The target is a YybH family protein from Hyphomicrobium.

Target sequence: MADFQDFAAQWDRLFNAGDLSKLETLYASGASVIPAGGAPAKGPSEIGKFFAGVRSNGLTRHEIAVKSLAERGDTVVATGTWALSGANSAGEAQAFGGNWVNVLGREGDAWKILLHTWN

Starting nanobody (VHH), numbered sequentially like the target: QVQLVESGGGLVQAGGSLRLSCAASGSTSSIDGVGWYRQAPGKERELVAAILPRFGMRYYADSVKGRFTISRDNAKNTVYLQMNSLKPEDTAVYYCAASDKRRGVTYWGQGTQVTVSS

Computed backbone of the complex, before any changes:
């Protein structure tokens, strides 16, 4: 739990700073991000572009909370809540939120996200 | 130059359902989000639900969570608000609004009346 909380905090820090090239490195080479009702982004490069698009729409303040962590063999399933806020293109404040799921594996000492989705 | 036309409002008894539609036409390629707002007599307009379809993000006001569902039909350039378990306090004029990040504007429809009788 504590080890993964550091990982989650890192994800937030990188997204919030706009360091998307480093954010991409948290994802495995075969990873998928699946937005609810939208097209999947596959692989770190597409995933980075996806989150760049989110930020370019003014949504730049992200906060996640880890709620559960479960081991399944050599993978980990993590769930939690997310909040994302900022101003839309007309300057109006907007806030979004939901539940996320990550499926993770390790590469040496590092966690890598294999699958990331939310509602 | 985006035009929004709401439809689907009407009179319904408490506990009933309505589905509102917001059809967008014109130069819609830069629309990045759509929201439903409502305004009851004597009250401020409030955001009820919103969708950012590209990013899989939906918002609901606490007062409508579990009862209202926002969705989008990409082929028809139409956003829907399914309103279930309607209550008299849901009575309002409902407005569709579309955000255009590139142009820095928000387009508004003319509104559709929803009246929920007890």
């Amino acid at each position: 739990m504590a080890d993964f909380q550091d990982f989650a905090a890192q994800w937030d820090r990188l997204f919030n700073a706009g360091d998307l090239s480093k954010l991409e490195t948290l994802y495995a080479s075969g990873a998928s991000v699946i937005p609810a009702g939208g097209a999947p982004a596959k692989g770190p490069s597409e995933i980075g572009k996806f989150f760049a698009g989110v930020r370019s729409n003014g949504l730049t303040r992200h906060e996640i909370a880890v709620k559960s962590l479960a081991e399944r063999g050599d993978t980990v399933v993590a769930t939690g809540t997310w909040a994302l806020s900022g101003a839309n293109s007309a300057g109006e404040a907007q806030a979004f939120g939901g539940n996320w799921v990550n499926v993770l594996g390790r590469e040496g000492d590092a966690w890598k996200i294999l699958l990331h989705t939310w509602n | 130059q985006v035009q929004l036309v709401e439809s689907g409002g009407g009179l319904v008894q408490a506990g009933g359902s309505l589905r509102l539609s917001c059809a967008a036409s014109g130069s819609t390629s830069s629309i990045d989000g759509v929201g439903w707002y409502r305004q009851a007599p004597g009250k401020e307009r409030e955001l009820v639900a919103a969708i950012l379809p590209r990013f899989g993000m939906r918002y609901y006001a606490d007062s409508v969570k579990g009862r209202f569902t926002i969705s989008r039909d990409n082929a028809k350039n139409t956003v829907y608000l399914q309103m279930n378990s309607l209550k008299p306090e849901d009575t309002a004029v409902y407005y569709c609004a579309a955000s255009d990040k590139r142009r820095g504007v928000t387009y508004w429809g003319q509104g559709t009346q929803v009246t929920v009788s007890s």

All structures and outcomes below come from computational prediction, and none was measured in an experiment.

## Round 1

Three CDR2 mutations, L to Y at position 52, F to Y at position 55 and G to W at position 56, reduced predicted binding. In the starting design, binder L52 rested against target F96, binder F55 lay along the target helix at F50, G53, V54 and N57, and the backbone of binder G56 hydrogen-bonded to target W118. The variant could not be placed reliably. Added bulk may have crowded this largely hydrophobic patch, though no single mutation could be blamed. The starting design remained the template.

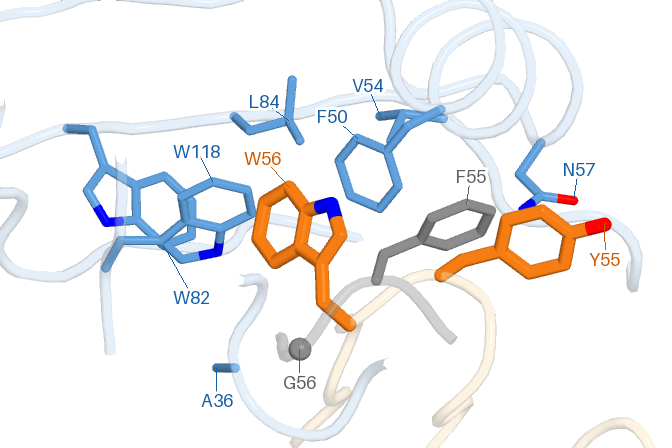
F to Y at position 55 and G to W at position 56 near target F50, V54 and W118, with old side chains gray, new ones orange and target residues blue. The close-ups each come from a single predicted structure, whose polar contacts are dashed; the text follows the consensus of the predictions, so the two can differ.

## Round 2

Changing G to R at position 33 (CDR1) and K to Q at position 101 (CDR3) improved predicted binding. Binder G33 had made no consistent contact, whereas R33 hydrogen-bonded to target Q94. Binder K101 had touched target S56 and N57, bonding to the S56 backbone. Q101 instead hydrogen-bonded to target N57, leaned against N88 and formed a backbone hydrogen bond with S89, while binder F55 lost contact with target N57. Long hydrogen-bonding side chains plausibly suited this polar area, but their contributions were not separated. Both entered the template.

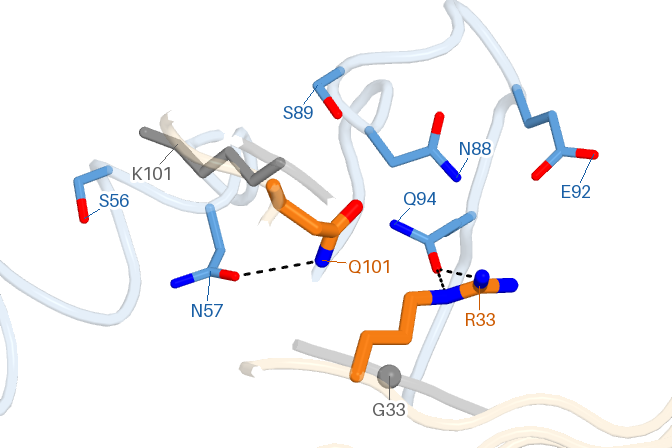
G to R at position 33 and K to Q at position 101, with target N57, N88, S89 and Q94.

## Round 3

With G to M at position 56 (CDR2), plus Q to N at position 101 and G to T at position 104 (CDR3), predicted binding was greatly reduced. No dependable binding geometry emerged. Asparagine may have been too short to keep the contacts of binder Q101, and the other mutations put side chains where glycines had approached target W118 and S89. The template was kept.

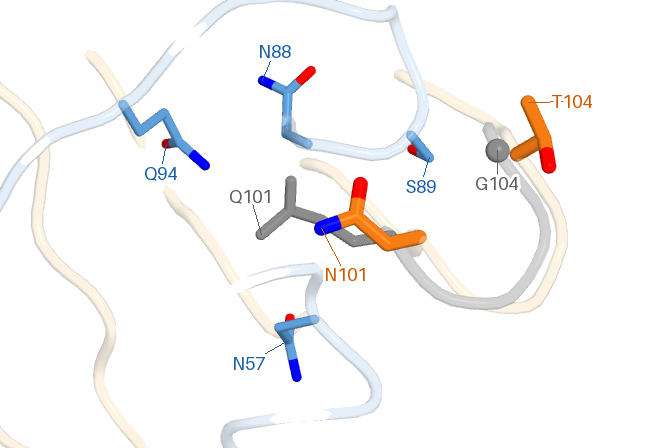
Q to N at position 101 and G to T at position 104, overlaid on the template's pose near target N57, N88 and S89.

## Round 4

A single CDR2 mutation, Y to L at position 59, greatly improved predicted binding. Both the old and new side chains lay against target F96, so the contacts did not explain the gain. The smaller, purely hydrophobic leucine may have fitted more comfortably beside that ring. Binder L59 was carried forward.

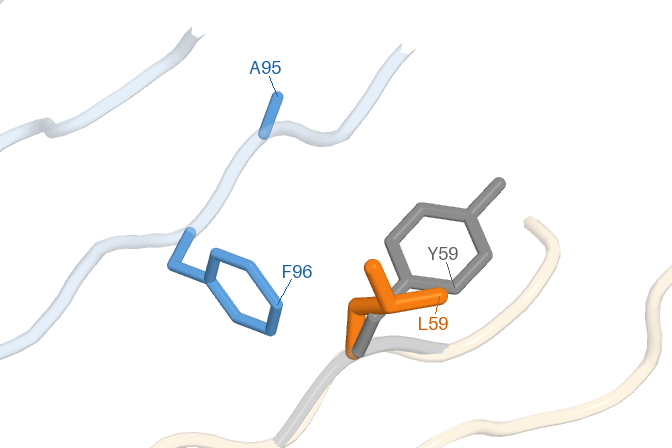
Y to L at position 59, with target A95 and F96.

## Round 5

Predicted binding was sharply reduced by M to F at position 57 (CDR2), combined with G to N at position 104 and T to I at position 106 (CDR3). Binder F57 kept the methionine's contacts with target V54, W82, L84 and F96 and added L59 and W118. Binder N104, like the glycine, only grazed target S89 and A90, while I106 met target E92, where threonine had made no lasting contact.

Elsewhere, binder F55 regained target N57, but hydrogen bonds were lost from binder G56 to target W118 and from binder Q101 to target N88 and S89. Those losses may have outweighed the extra packing. The template stood.

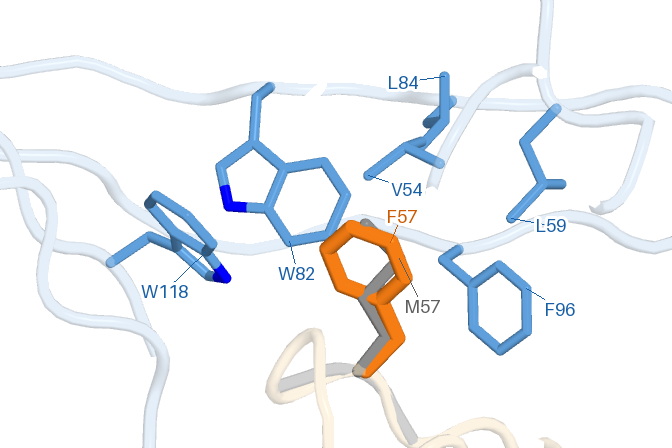
M to F at position 57, with target V54, L59, W82, L84, F96 and W118.

## Round 6

This round combined D to Y at position 32 (CDR1) with M to L at position 57 and R to Y at position 58 (CDR2), and predicted binding was strongly reduced. Binder Y32 still touched target N57, and Y58 settled against target A36, which arginine had only brushed. Binder L57 retained target W82, L84 and F96 but missed V54, suggesting that it filled the hydrophobic site less well. Binder F55 also lost its backbone hydrogen bond to target W118, and binder Q101 lost hold of target N57. None of the mutations was retained.

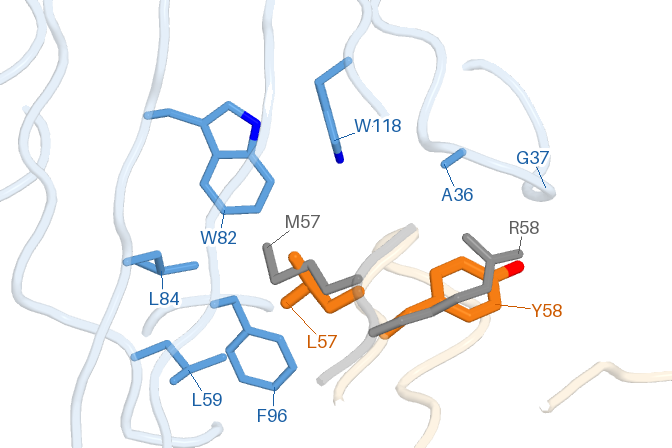
M to L at position 57 and R to Y at position 58, with target A36, W82, L84 and F96.

## Round 7

Together, G to N at position 104 and T to I at position 106 greatly reduced predicted binding. These CDR3 residues made only glancing contact, N104 with target S89 and I106 with target A90. Binder Q101 gained a hydrogen bond to target S89 but lost those to N57 and N88, suggesting a rearranged CDR3. The penalty thus arose without the phenylalanine of round 5, and the template stayed as it was.

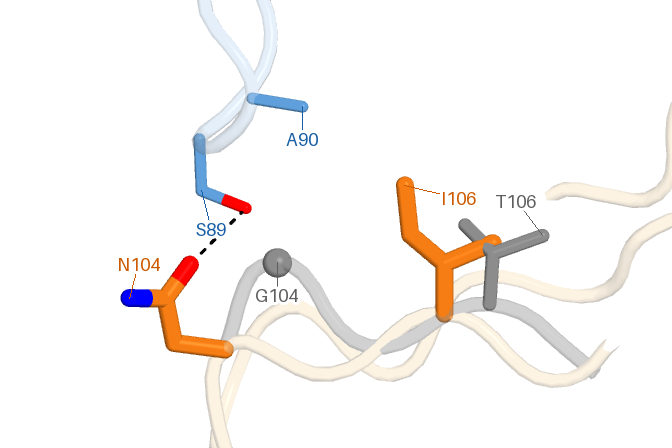
G to N at position 104 and T to I at position 106, with target S89 and A90.

## Round 8

After L to E at position 52, M to I at position 57 and G to T at position 104, predicted binding was much reduced. The complex was too uncertain to show new contacts. Glutamate placed a charge where leucine had met target F96, and isoleucine branches closer to the backbone than methionine. Either CDR2 change could have disturbed hydrophobic packing, and the CDR3 threonine could also have contributed. The variant was dropped.

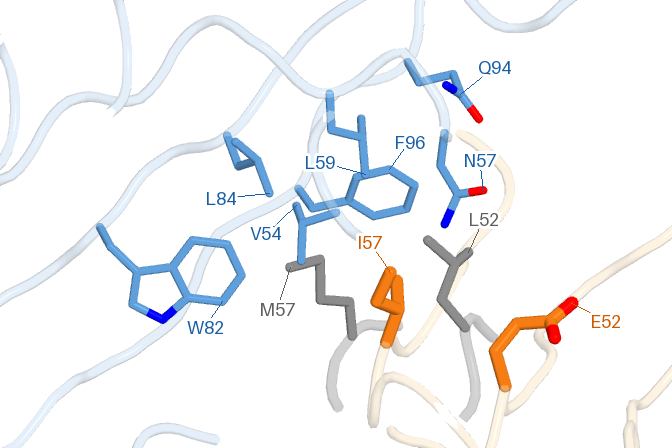
L to E at position 52 and M to I at position 57, with target V54, W82, L84 and F96.

## Round 9

On its own, M to F at position 57 left predicted binding essentially unchanged. The ring again added target L59 and W118 to the methionine's partners. Binder F55 also regained target N57, and binder G104 formed a backbone hydrogen bond to target S89. The site evidently accommodated either hydrophobic side chain, and broader contact brought no clear benefit. The template kept M57.

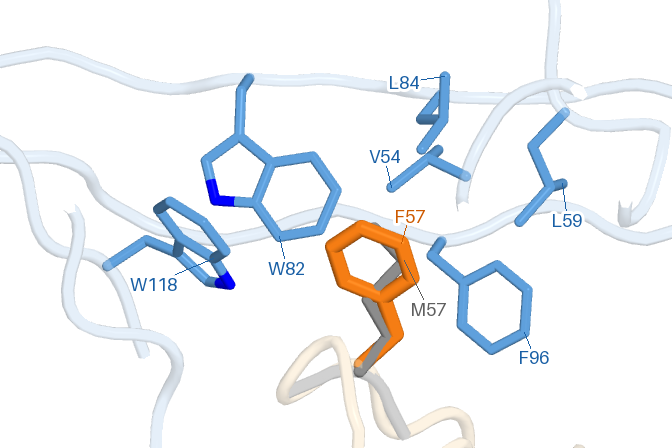
M to F at position 57 among target V54, L59, W82, L84, F96 and W118.

## Round 10

The lone mutation T to I at position 106 reduced predicted binding substantially. Isoleucine reached target A90 and E92, and binder S99 gained a hydrogen bond to E92, but binder Q101 lost its hydrogen bonds to target N57 and N88 and its packing against N88. In this template, the new contacts apparently did not make up for the changes elsewhere in CDR3. The mutation, sufficient to account for the declines in rounds 5 and 7, was not adopted.

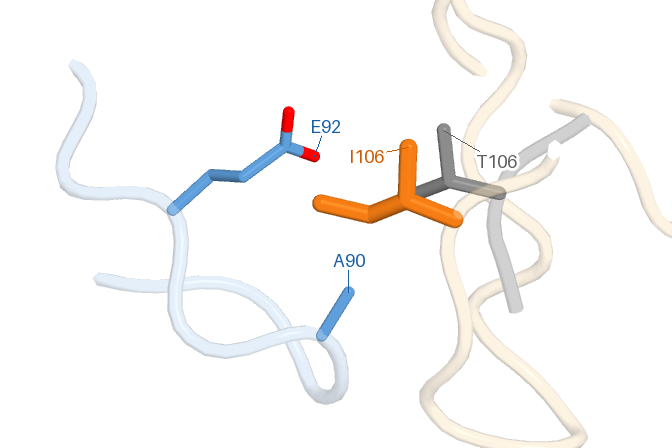
T to I at position 106, with target A90 and E92.

## Round 11

Tested alone, G to W at position 56 greatly reduced predicted binding. The glycine backbone had hydrogen-bonded to target W118, whereas the variant found no reliable placement. This close approach may leave little room for a side chain, or CDR2 may need a backbone conformation that favors glycine. Binder G56 stayed.

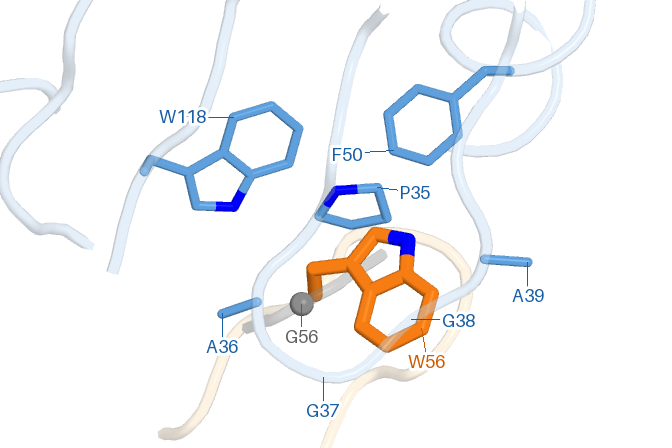
G to W at position 56, overlaid on the template's pose near target P35, A36, G38 and W118.

## Round 12

Predicted binding was heavily reduced by F to L at position 55. The phenylalanine had covered target F50, G53 and V54 while its backbone bonded to target W118. With leucine, the binder's position became uncertain. Hydrophobicity alone seemed insufficient, perhaps because a broad, flat ring fits the helix surface left open by target G53. The template kept F55.

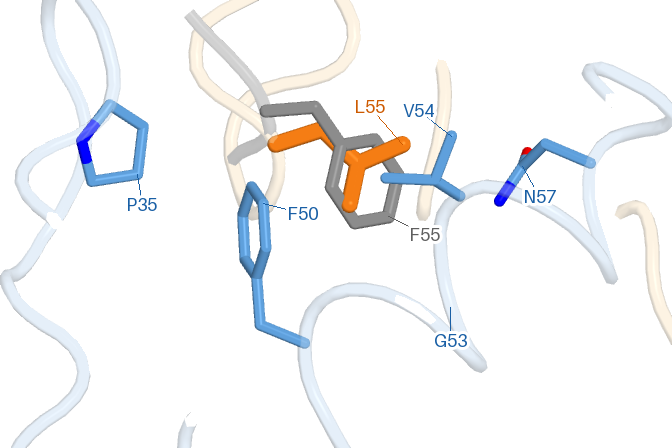
F to L at position 55, with target F50, G53 and V54.

## Round 13

Combining R to L at position 33, L to R at position 52 and F to M at position 55 markedly reduced predicted binding. No trustworthy complex was obtained. Leucine could not reproduce the salt bridge to target E92 or the hydrogen bond to target Q94 that binder R33 made in the template. The variant also put a charge beside target F96 and removed the ring at position 55, so several causes were plausible. It was set aside.

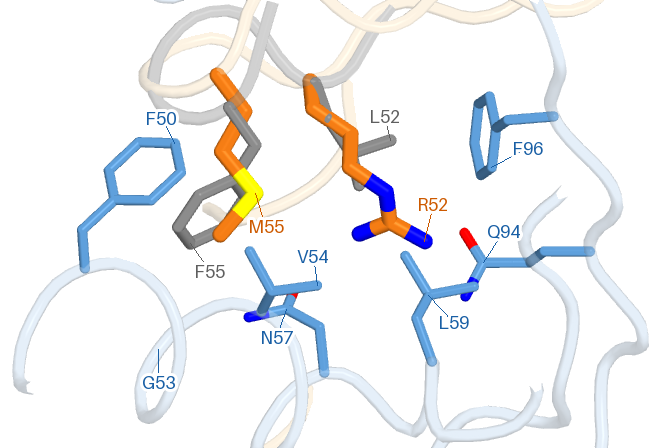
L to R at position 52 and F to M at position 55, overlaid on the template's pose near target F50, V54 and F96.

## Round 14

The CDR1 mutation D to N at position 32 greatly reduced predicted binding. Binder D32 had rested against target N57, but the binder now shifted, leaving N32 in faint contact with target E71. Binder R33 lost its bonds to target E92 and Q94, and framework Y37 lost its hydrogen bond to target E92. Because the two side chains are similar in size, the aspartate's charge or hydrogen-bonding pattern probably mattered, although the contacts did not show how. D32 was retained.

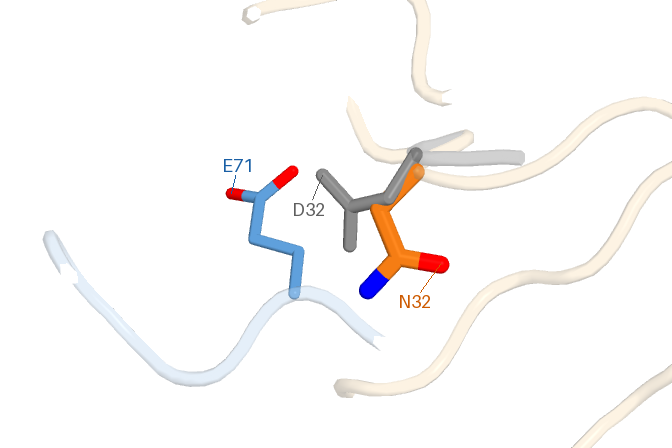
D to N at position 32 near target E71, with the template overlaid on the variant's pose.

## Round 15

With M to F at position 57, S to D at position 99 (CDR3) and T to I at position 106, predicted binding was improved. Binder F57 made the same broad hydrophobic contacts as before. Where S99 had lacked a stable partner, D99 nestled against target S89 and hydrogen-bonded to it, including to its backbone. Binder I106 lay against target S89 and A90. Binder R33 gave up its salt bridge to target E92 but gained a hydrogen bond to the target N57 backbone and contact with N88, and framework L47 reached target Q94.

Binder Q101 again lost its hydrogen bonds to target N57 and N88, so that loss did not always mean weaker predicted binding. Since F57 alone had been neutral and I106 alone unfavorable, D99 may have anchored the altered CDR3, but it was never tested separately. All three mutations joined the template.

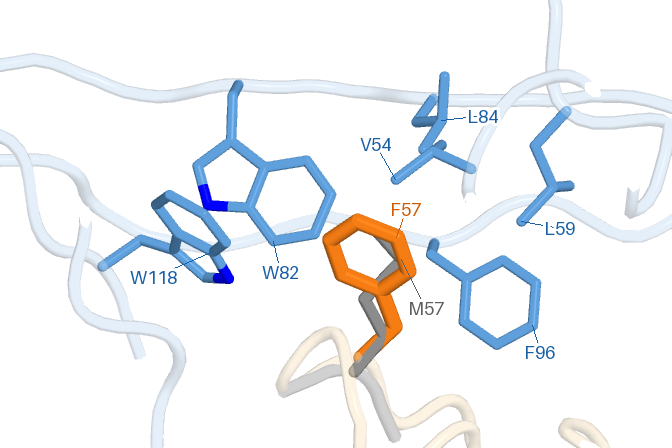
M to F at position 57, surrounded by target V54, L59, W82, L84, F96 and W118.

## Round 16

Changing G to K at position 56 greatly reduced predicted binding. The binder could no longer be positioned with confidence, leaving no counterpart to the glycine's backbone bond with target W118. Flexible lysine fared as poorly as rigid tryptophan had, again suggesting a limit on space or backbone geometry. The template was unaltered.

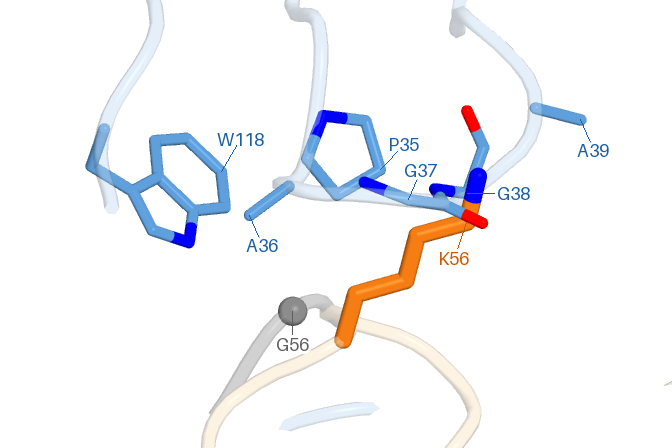
G to K at position 56, overlaid on the template's pose near target P35, A36, G38 and W118.

## Round 17

The mutations R to F at position 33, L to F at position 52 and V to I at position 105 (CDR3) left predicted binding severely reduced. Binder F33 touched target N57 but lacked arginine's hydrogen bonds to the N57 backbone and Q94. Binder F52 kept target N57 and L59 but lost F96, and I105, like valine, merely skimmed target S89.

The binder shifted, breaking the hydrogen bonds from its D32 to target N57 and its Y37 to target E92. New contacts from binder R45 (a salt bridge), L47 and F57 to target E92, F96 and P35, respectively, apparently did not compensate. The template was kept.

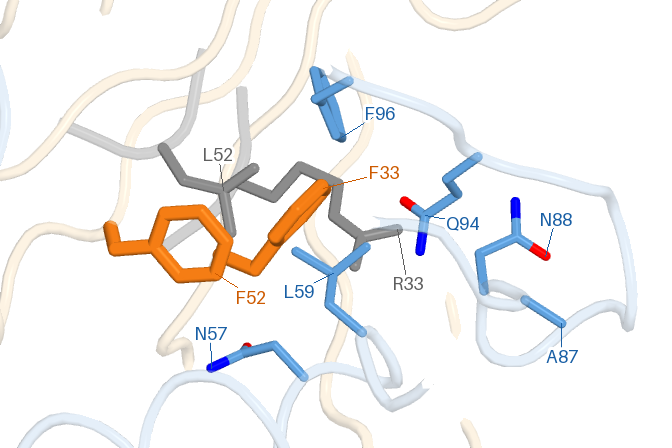
R to F at position 33 and L to F at position 52, with target N57, L59, Q94 and F96.

## Round 18

Predicted binding was greatly reduced after L to I at position 52, G to F at position 56 and D to R at position 99. No convincing arrangement was found. Losing binder G56 could have sufficed, judging from rounds 11 and 16. Arginine also replaced the carboxylate that had bonded to target S89, and isoleucine changed the shape presented to target F96. The mutations were discarded.

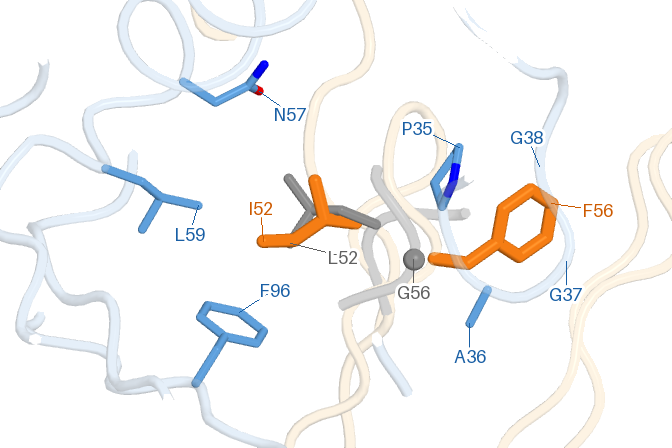
L to I at position 52 and G to F at position 56, overlaid on the template's pose near target P35, A36, L59 and F96.

## Final design and target preferences

The best design was the round 15 template: QVQLVESGGGLVQAGGSLRLSCAASGSTSSIDRVGWYRQAPGKERELVAAILPRFGFRLYADSVKGRFTISRDNAKNTVYLQMNSLKPEDTAVYYCAADDQRRGVIYWGQGTQVTVSS

It carried R33, F57, L59, D99, Q101 and I106. Its predicted binding was greatly improved over the start, and its interface was modelled with confidence.

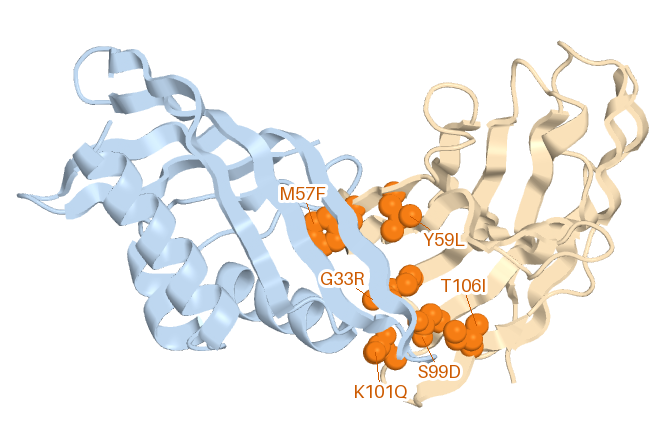
The whole final complex, with the target pale blue, the binder pale orange and side chains that differ from the start as orange spheres.

The predictions favored a hydrophobic CDR2 against the patch formed by target F50, V54, L59, W82, L84, F96 and W118. This meant phenylalanine at binder position 55, glycine at 56, methionine or phenylalanine at 57, and leucine rather than tyrosine at 59. Leucine at 52 also lay against target F96, though its replacements were only tested alongside other mutations.

Beside this patch, the predictions favored polar partners: binder D32 and Q101 near target N57, R33 reaching target N57 and Q94, framework Y37 at target E92, and D99 at target S89. Binder I106 was favored only in combination with F57 and D99.

The clearest changes to avoid were a large side chain at binder position 56, leucine in place of the ring at 55, asparagine at 32, and isoleucine at 106 on its own. Extra contacts did not by themselves ensure better predicted binding.